The binder covered a surface of a Bacteroidota esterase made up of a β-strand, two neighbouring helices and the loops around them.

The target sequence, possibly one domain of the full enzyme, was: MNALCQNTLVSHLGIKVTHLAEGEVLATMPVDDRTRQPMGFLHGGASLAFAETVASIGSLLITDLEAYDIFGTQVSGNHLRSVRSGEVYARASLLHKGRSSHLWDCTISDPRGKLIASIRVVITIVKKR

The starting 63-residue minibinder was: MFYMKIRSGGVEIEAIQDGDDTVNIKVKKPKSKKDKKRAKRLLKAARIIVEMQLGSDYEIKVN

Here is the predicted structure of the unmutated complex.
């Protein structure tokens, strides 16, 4: 089980969490050969994976993991600006903490603070059996 | 070098990579029964996050 986590999408994409608090997660992801699409721009799918990862980490912090499992069930967003290199920055903000789901707002920005993508993530909370 | 700090309510947890094979997690001593329960929950989350970021080859030591 745990050995399989070493080769997860998180480690392959280079995602690093830089701040973690209840209702807020900040992270970075490189824009390089791992995350670019064929035309040399940050892949929209990499942005969606980034947002889902950051929101999931946020939900791990606020969920009783002895009693519940979590998983991403919806990830949707708008890609607003292209990026070719460097790093992008995610900010996930908790909008709603329900018994069966969490709603996260995730913005991805460039180093200058320009909005790259605006993404919503739903994390489903399921009771263990 | 991996570093993570979590603050939630009256609880603070700090995870610091020590060399190539160890992460030390320090839990700032909780003052109340509510904070002790919160610390237990946050410690479990912190262990999962360390494993996600660094993989399962790291030994996790808790103070």
């Amino acid at each position: 089980m745990n050995a399989l986590c070493q080769n997860t999408l998180v480690s392959h994409l280079g995602i690093k969490v830089t701040h973690l608090a209840e209702g807020e997660v900040l992270a970075t992801m490189p824009v390089d050969d791992r995350t670019r699409q064929p035309m040399g721009f940050l892949h929209g799918g990499a942005s969606l994976a980034f947002a889902e990862t950051v929101a999931s980490i946020g939900s791990l912090l606020i969920t009783d993991l002895e009693a519940y499992d979590i998983f991403g069930t919806q990830v949707s967003g708008n890609h607003l600006r292209s990026v070719r290199s460097g790093e992008v920055y995610a900010r996930a903000s908790l909008l709603h903490k329900g018994r069966s789901s969490h709603l996260w707002d995730c913005t991805i920005s460039d180093p200058r603070g320009k909005l790259i993508a605006s993404i919503r993530v739903v994390i489903t909370i399921v009771k263990k059996r | 070098m991996f570093y993570m700090k979590i603050r939630s309510g009256g609880v603070e947890i700090e995870a610091i990579q020590d060399g190539d094979d160890t992460v030390n997690i320090k839990v700032k001593k909780p003052k109340s029964k509510k904070d002790k329960k919160r610390a237990k929950r946050l410690l479990k989350a912190a262990r999962i996050i360390v494993e996600m970021q660094l993989g399962s080859d790291y030994e996790i030591k808790v103070n």

All structures and outcomes here were computed, not measured, with each effect resting on how a structure prediction model rated the interface. Each mutant was made from the best design so far, called the parent, and replaced it only by ranking higher. Mutations always refer to the binder.

The first mutant was K44R, in the binder's helix. The starting design could not be placed reliably on the target, so K44 had no assignable contacts. The mutation seemed inconsequential for predicted binding. Exchanging one positive side chain for another left the placement unresolved.

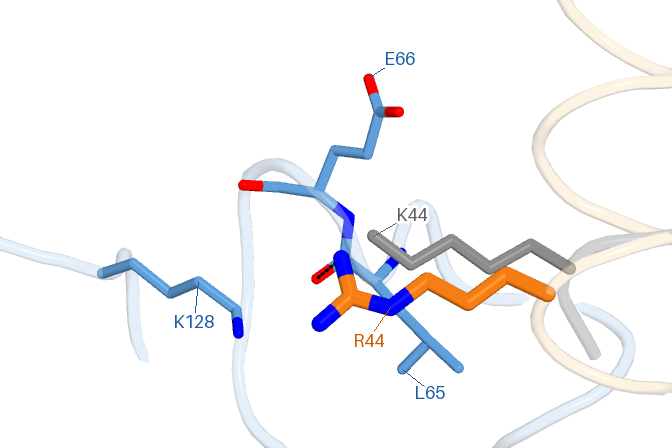
K44R with target L65, E66 and K128; in close-ups the old side chain is gray, the new one orange and target residues blue. These views use one predicted model apiece and draw its polar contacts as dashes; only those that persist from model to model count as bonds in the text.

Q53M changed a glutamine near the end of the helix, also with no assignable contacts. Judged against the parent, this mutant's predicted hold on the target was firmer. The binder now had a defined position, with M53 lying against target V10, I15, K16 and V17. A flexible, nonpolar side chain probably suited this largely hydrophobic patch better than an amide, which is costly to bury without hydrogen-bond partners. Q53M became the parent.

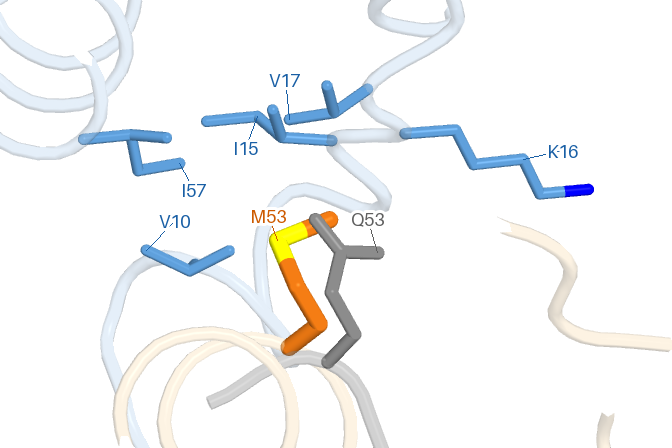
Q53M with target V10, I15, K16, V17 and I57.

D57P altered the loop after the helix, where the aspartate made no lasting contact with the target. With proline there, predicted binding stayed put. P57 found no partner either, and any stiffening of the loop brought no evident benefit.

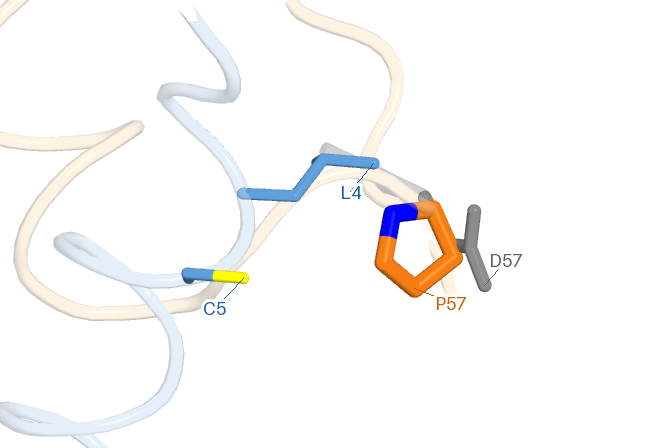
D57P with target L4 and C5.

D57E lengthened the same unengaged side chain while keeping its charge. Against the target, the mutant was predicted to perform on par with the parent. E57 also stayed free, suggesting that neither charge nor shape mattered much here.

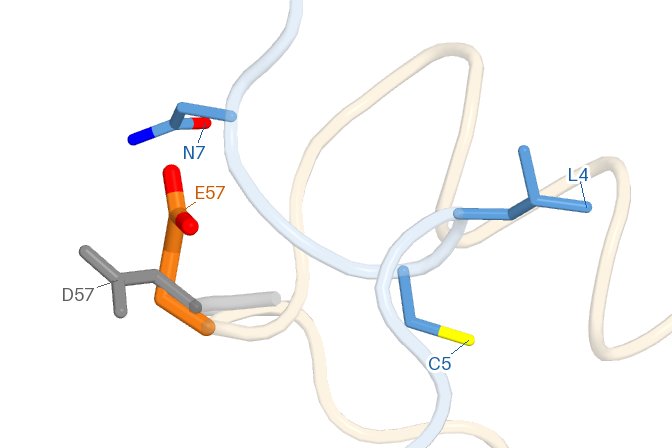
D57E with target L4, C5 and N7.

Y3I, in the binder's first strand, replaced a tyrosine that only grazed target V17. The mutation spared predicted affinity. I3 had no consistent contact, so the ring's light touch had probably contributed little.

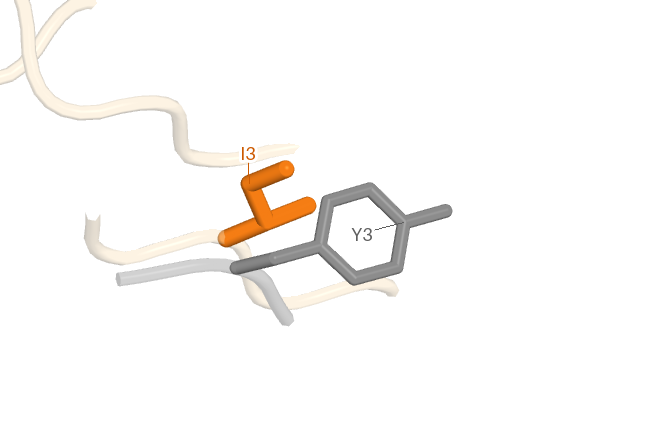
Y3I, with no target residue near enough to be drawn.

G55N added a side chain to a loop glycine that brushed target Q6. In the parent, this appeared to make no difference to predicted binding. N55 brushed target S11 instead, trading one marginal contact for another.

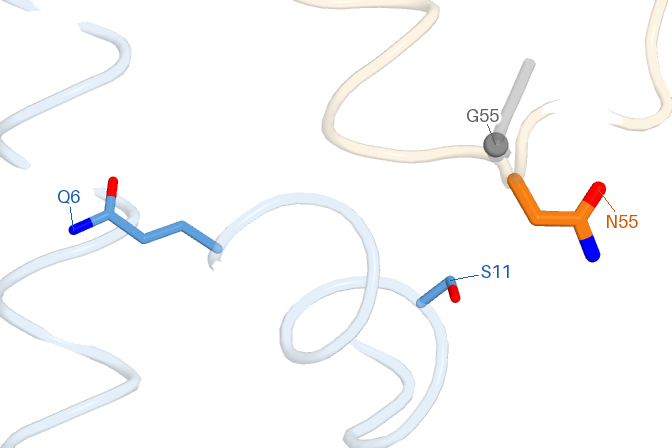
G55N with target Q6 and S11.

S56Q changed the next loop residue, which had no stable partner on the target. The modelled grip was neither firmer nor looser than the parent's. Q56 remained unengaged, and although binder M52 gained contact with target V10, that did not register as an improvement.

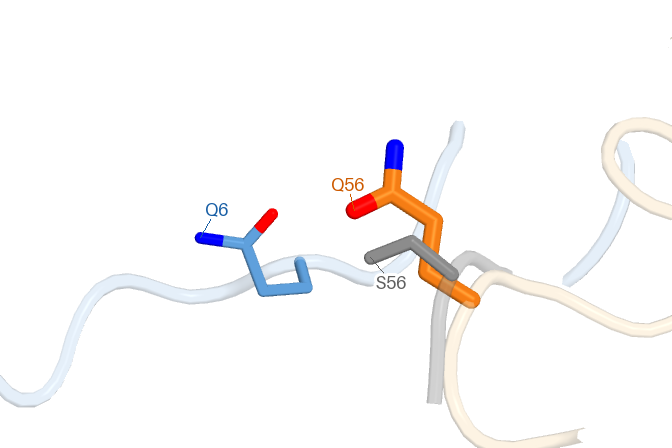
S56Q with target Q6.

M52F replaced a helix methionine that rested on target I57 and made a backbone hydrogen bond with target T8. Predicted binding held level. F52 lay against target V10, T53 and I57, while binder I48 reached target L65 and binder I49 reached target L60. The bond to T8 was gone, which may have offset the broader packing. M52 was retained.

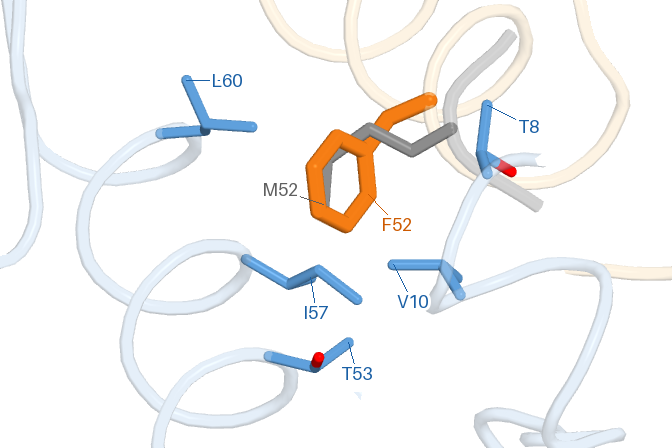
M52F with target T8, V10, T53, I57 and L60.

I49L moved the branch point of a helix side chain that sat against target I57. The mutant was predicted to perform worse than the parent, and the binder could no longer be placed with confidence. Since the two residues are alike in size and hydrophobicity, shape was the likely cause: isoleucine branches next to the backbone, and leucine one carbon further out. I49 was kept.

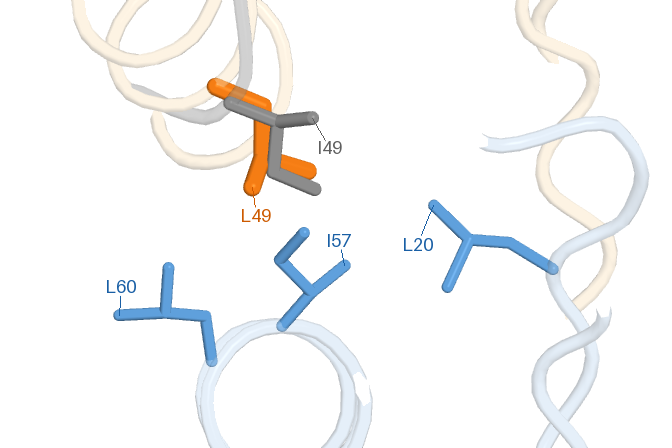
I49L with target L20, I57 and L60.

K44R was then tried in the Q53M parent, where K44 lay against target L65 and E66 and formed a salt bridge with E66. The mutation left computed affinity about the same. R44 still touched both residues, but lost the salt bridge and came near the like charge of target K128. Binder M53 also slipped off target K16. That these changes were tolerated suggested the salt bridge was not a main anchor.

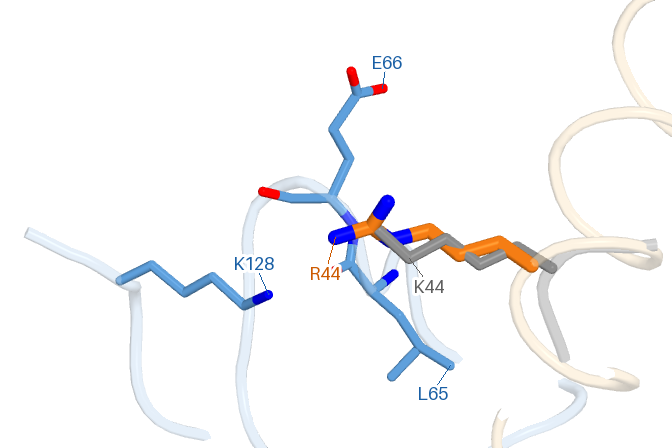
K44R with target L65, E66 and K128.

E51Q removed the charge from a helix glutamate with no persistent target contact. This seemed immaterial to predicted binding. Q51 made no regular contact either, as expected of a position outside the interface.

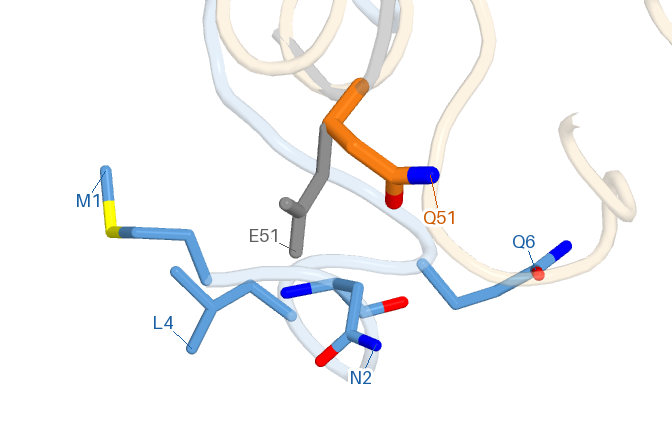
E51Q with target M1, N2, L4 and Q6.

A45V enlarged a helix alanine that lightly touched target L60, L61 and L65. Compared with the parent, the predicted hold was far firmer. V45 touched the same leucines just as lightly, so its own contacts did not explain the gain.

The differences lay elsewhere. Binder F2 settled on target K16, binder M4 settled on target V17, and binder K5 formed a backbone-to-backbone hydrogen bond with target T18. Meanwhile, binder I6 and L42 stopped packing against target L61, and binder K44 left target L65. The extra bulk may have shifted the helix enough to let the binder's first strand pair with the target's strand. A45V joined Q53M in the parent.

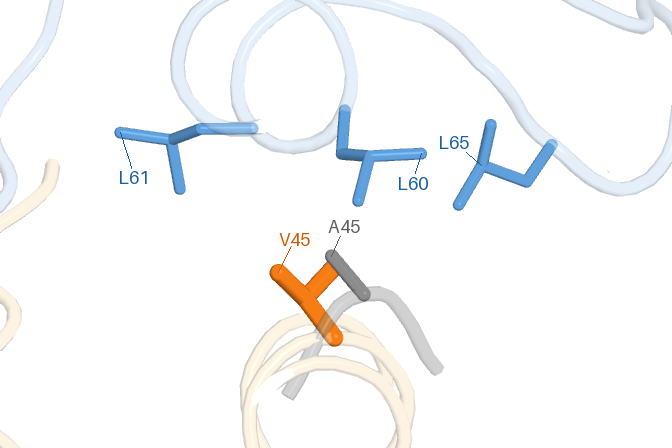
A45V with target L60, L61 and L65.

F2L removed the aromatic ring near the binder's N-terminus that now rested on target K16. With this mutation, predicted binding did not move. L2 made no steady contact, and binder L54 also lost K16. However, binder I49 gained target V17, and binder M52 gained target V10 and a backbone-to-backbone hydrogen bond with target S11. These gains and losses may have cancelled, and F2 stayed.

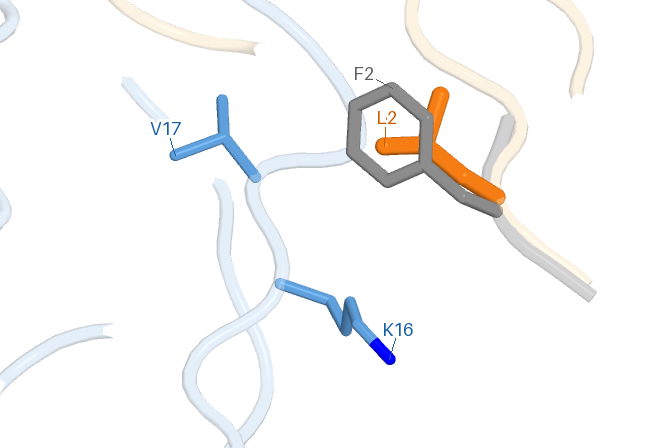
F2L with target K16 and V17.

L42V shortened a helix leucine that only skimmed target L61. Against the target, the mutant was predicted to outperform the parent. Although smaller, V42 packed properly against L61. Binder I6 and S8 closed onto L61 as well, and binder V45 settled against target L60. Trimming the side chain probably let the binder's helix and strand sit closer around these leucines. L42V was carried forward.

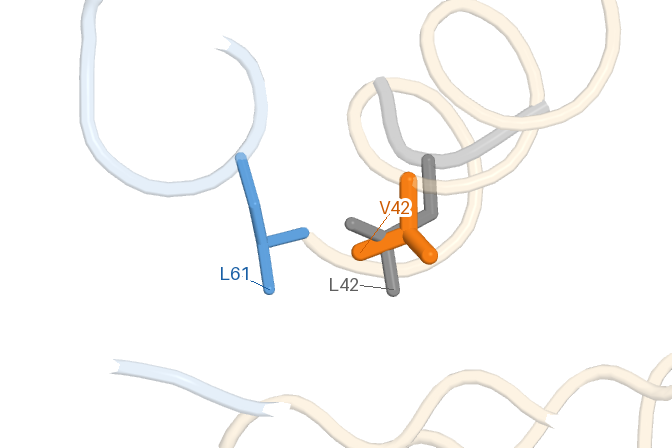
L42V with target L61.

K5R changed a strand residue whose backbone was hydrogen-bonded to the backbone of target T18 and L20. Predicted affinity was essentially unaffected. R5 kept the same pairing, which made sense for an interaction that did not use the side chain.

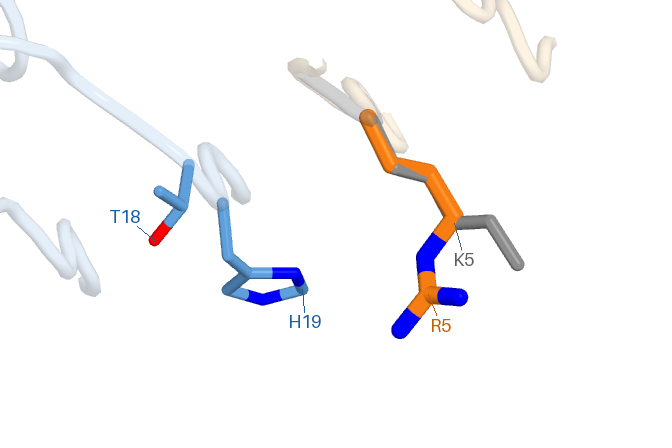
K5R with target T18 and H19.

R7K made the opposite exchange further along the strand, where R7 paired with target L20 through the main chain. It appeared to have no bearing on predicted binding. K7 preserved the pairing, so either long, basic residue seemed to serve.

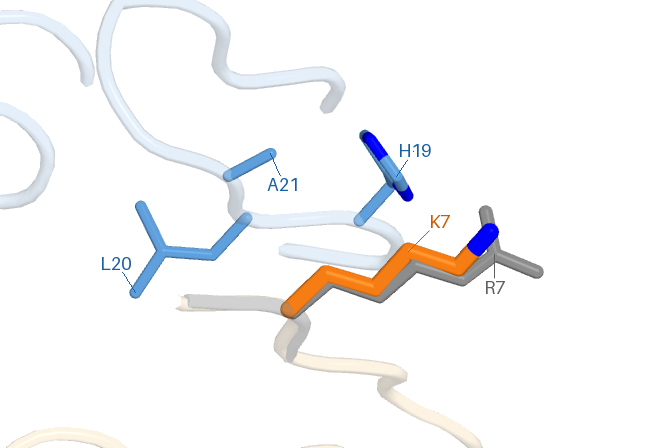
R7K with target H19, L20 and A21.

The best design overall carried Q53M, A45V and L42V. It ranked far above the starting design, and its interface was predicted with confidence.

Its sequence was: MFYMKIRSGGVEIEAIQDGDDTVNIKVKKPKSKKDKKRAKRVLKVARIIVEMMLGSDYEIKVN

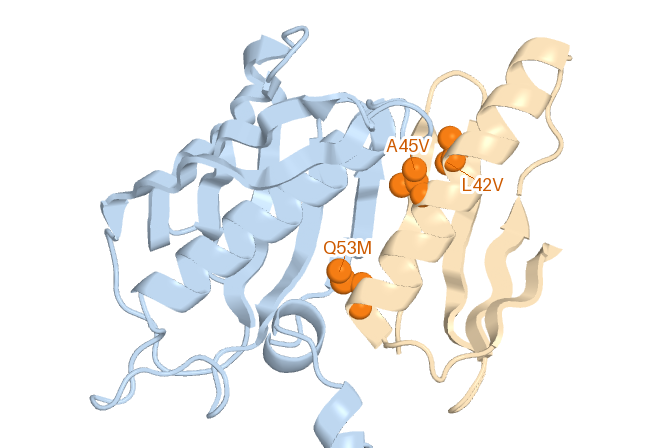
The final complex, with the target pale blue, the binder pale orange and side chains that differ from the start as orange spheres.

The predictions favored a binder that laid a hydrophobic helix face across this target and paired a strand with its exposed strand edge. On the helix, they favored methionine over glutamine at position 53, facing target V10, I15, K16 and V17, and isoleucine at 49, against target I57. Valine was preferred at both 42 and 45, facing target L61 and L60. It was a step down in size at one position and a step up at the other, so fit seemed to matter more than bulk. Position 52 accepted methionine or phenylalanine against target I57.

On the strand, binder positions 5 and 7 supplied backbone hydrogen bonds to target T18 and L20, and each tolerated lysine or arginine. Binder M4 covered target V17, and binder I6 covered target L20 and L61. Binder S8 made a hydrogen bond and binder R38 a salt bridge with target E22. These four positions were never mutated, so their preferences remained unknown.

The predictions argued against leucine at 49, and against returning to glutamine at 53, alanine at 45 or leucine at 42. They showed little to gain from the substitutions tried at binder positions 2, 3, 44, 51 and 55 to 57, and favored attention to the shape of the nonpolar side chains on the helix face.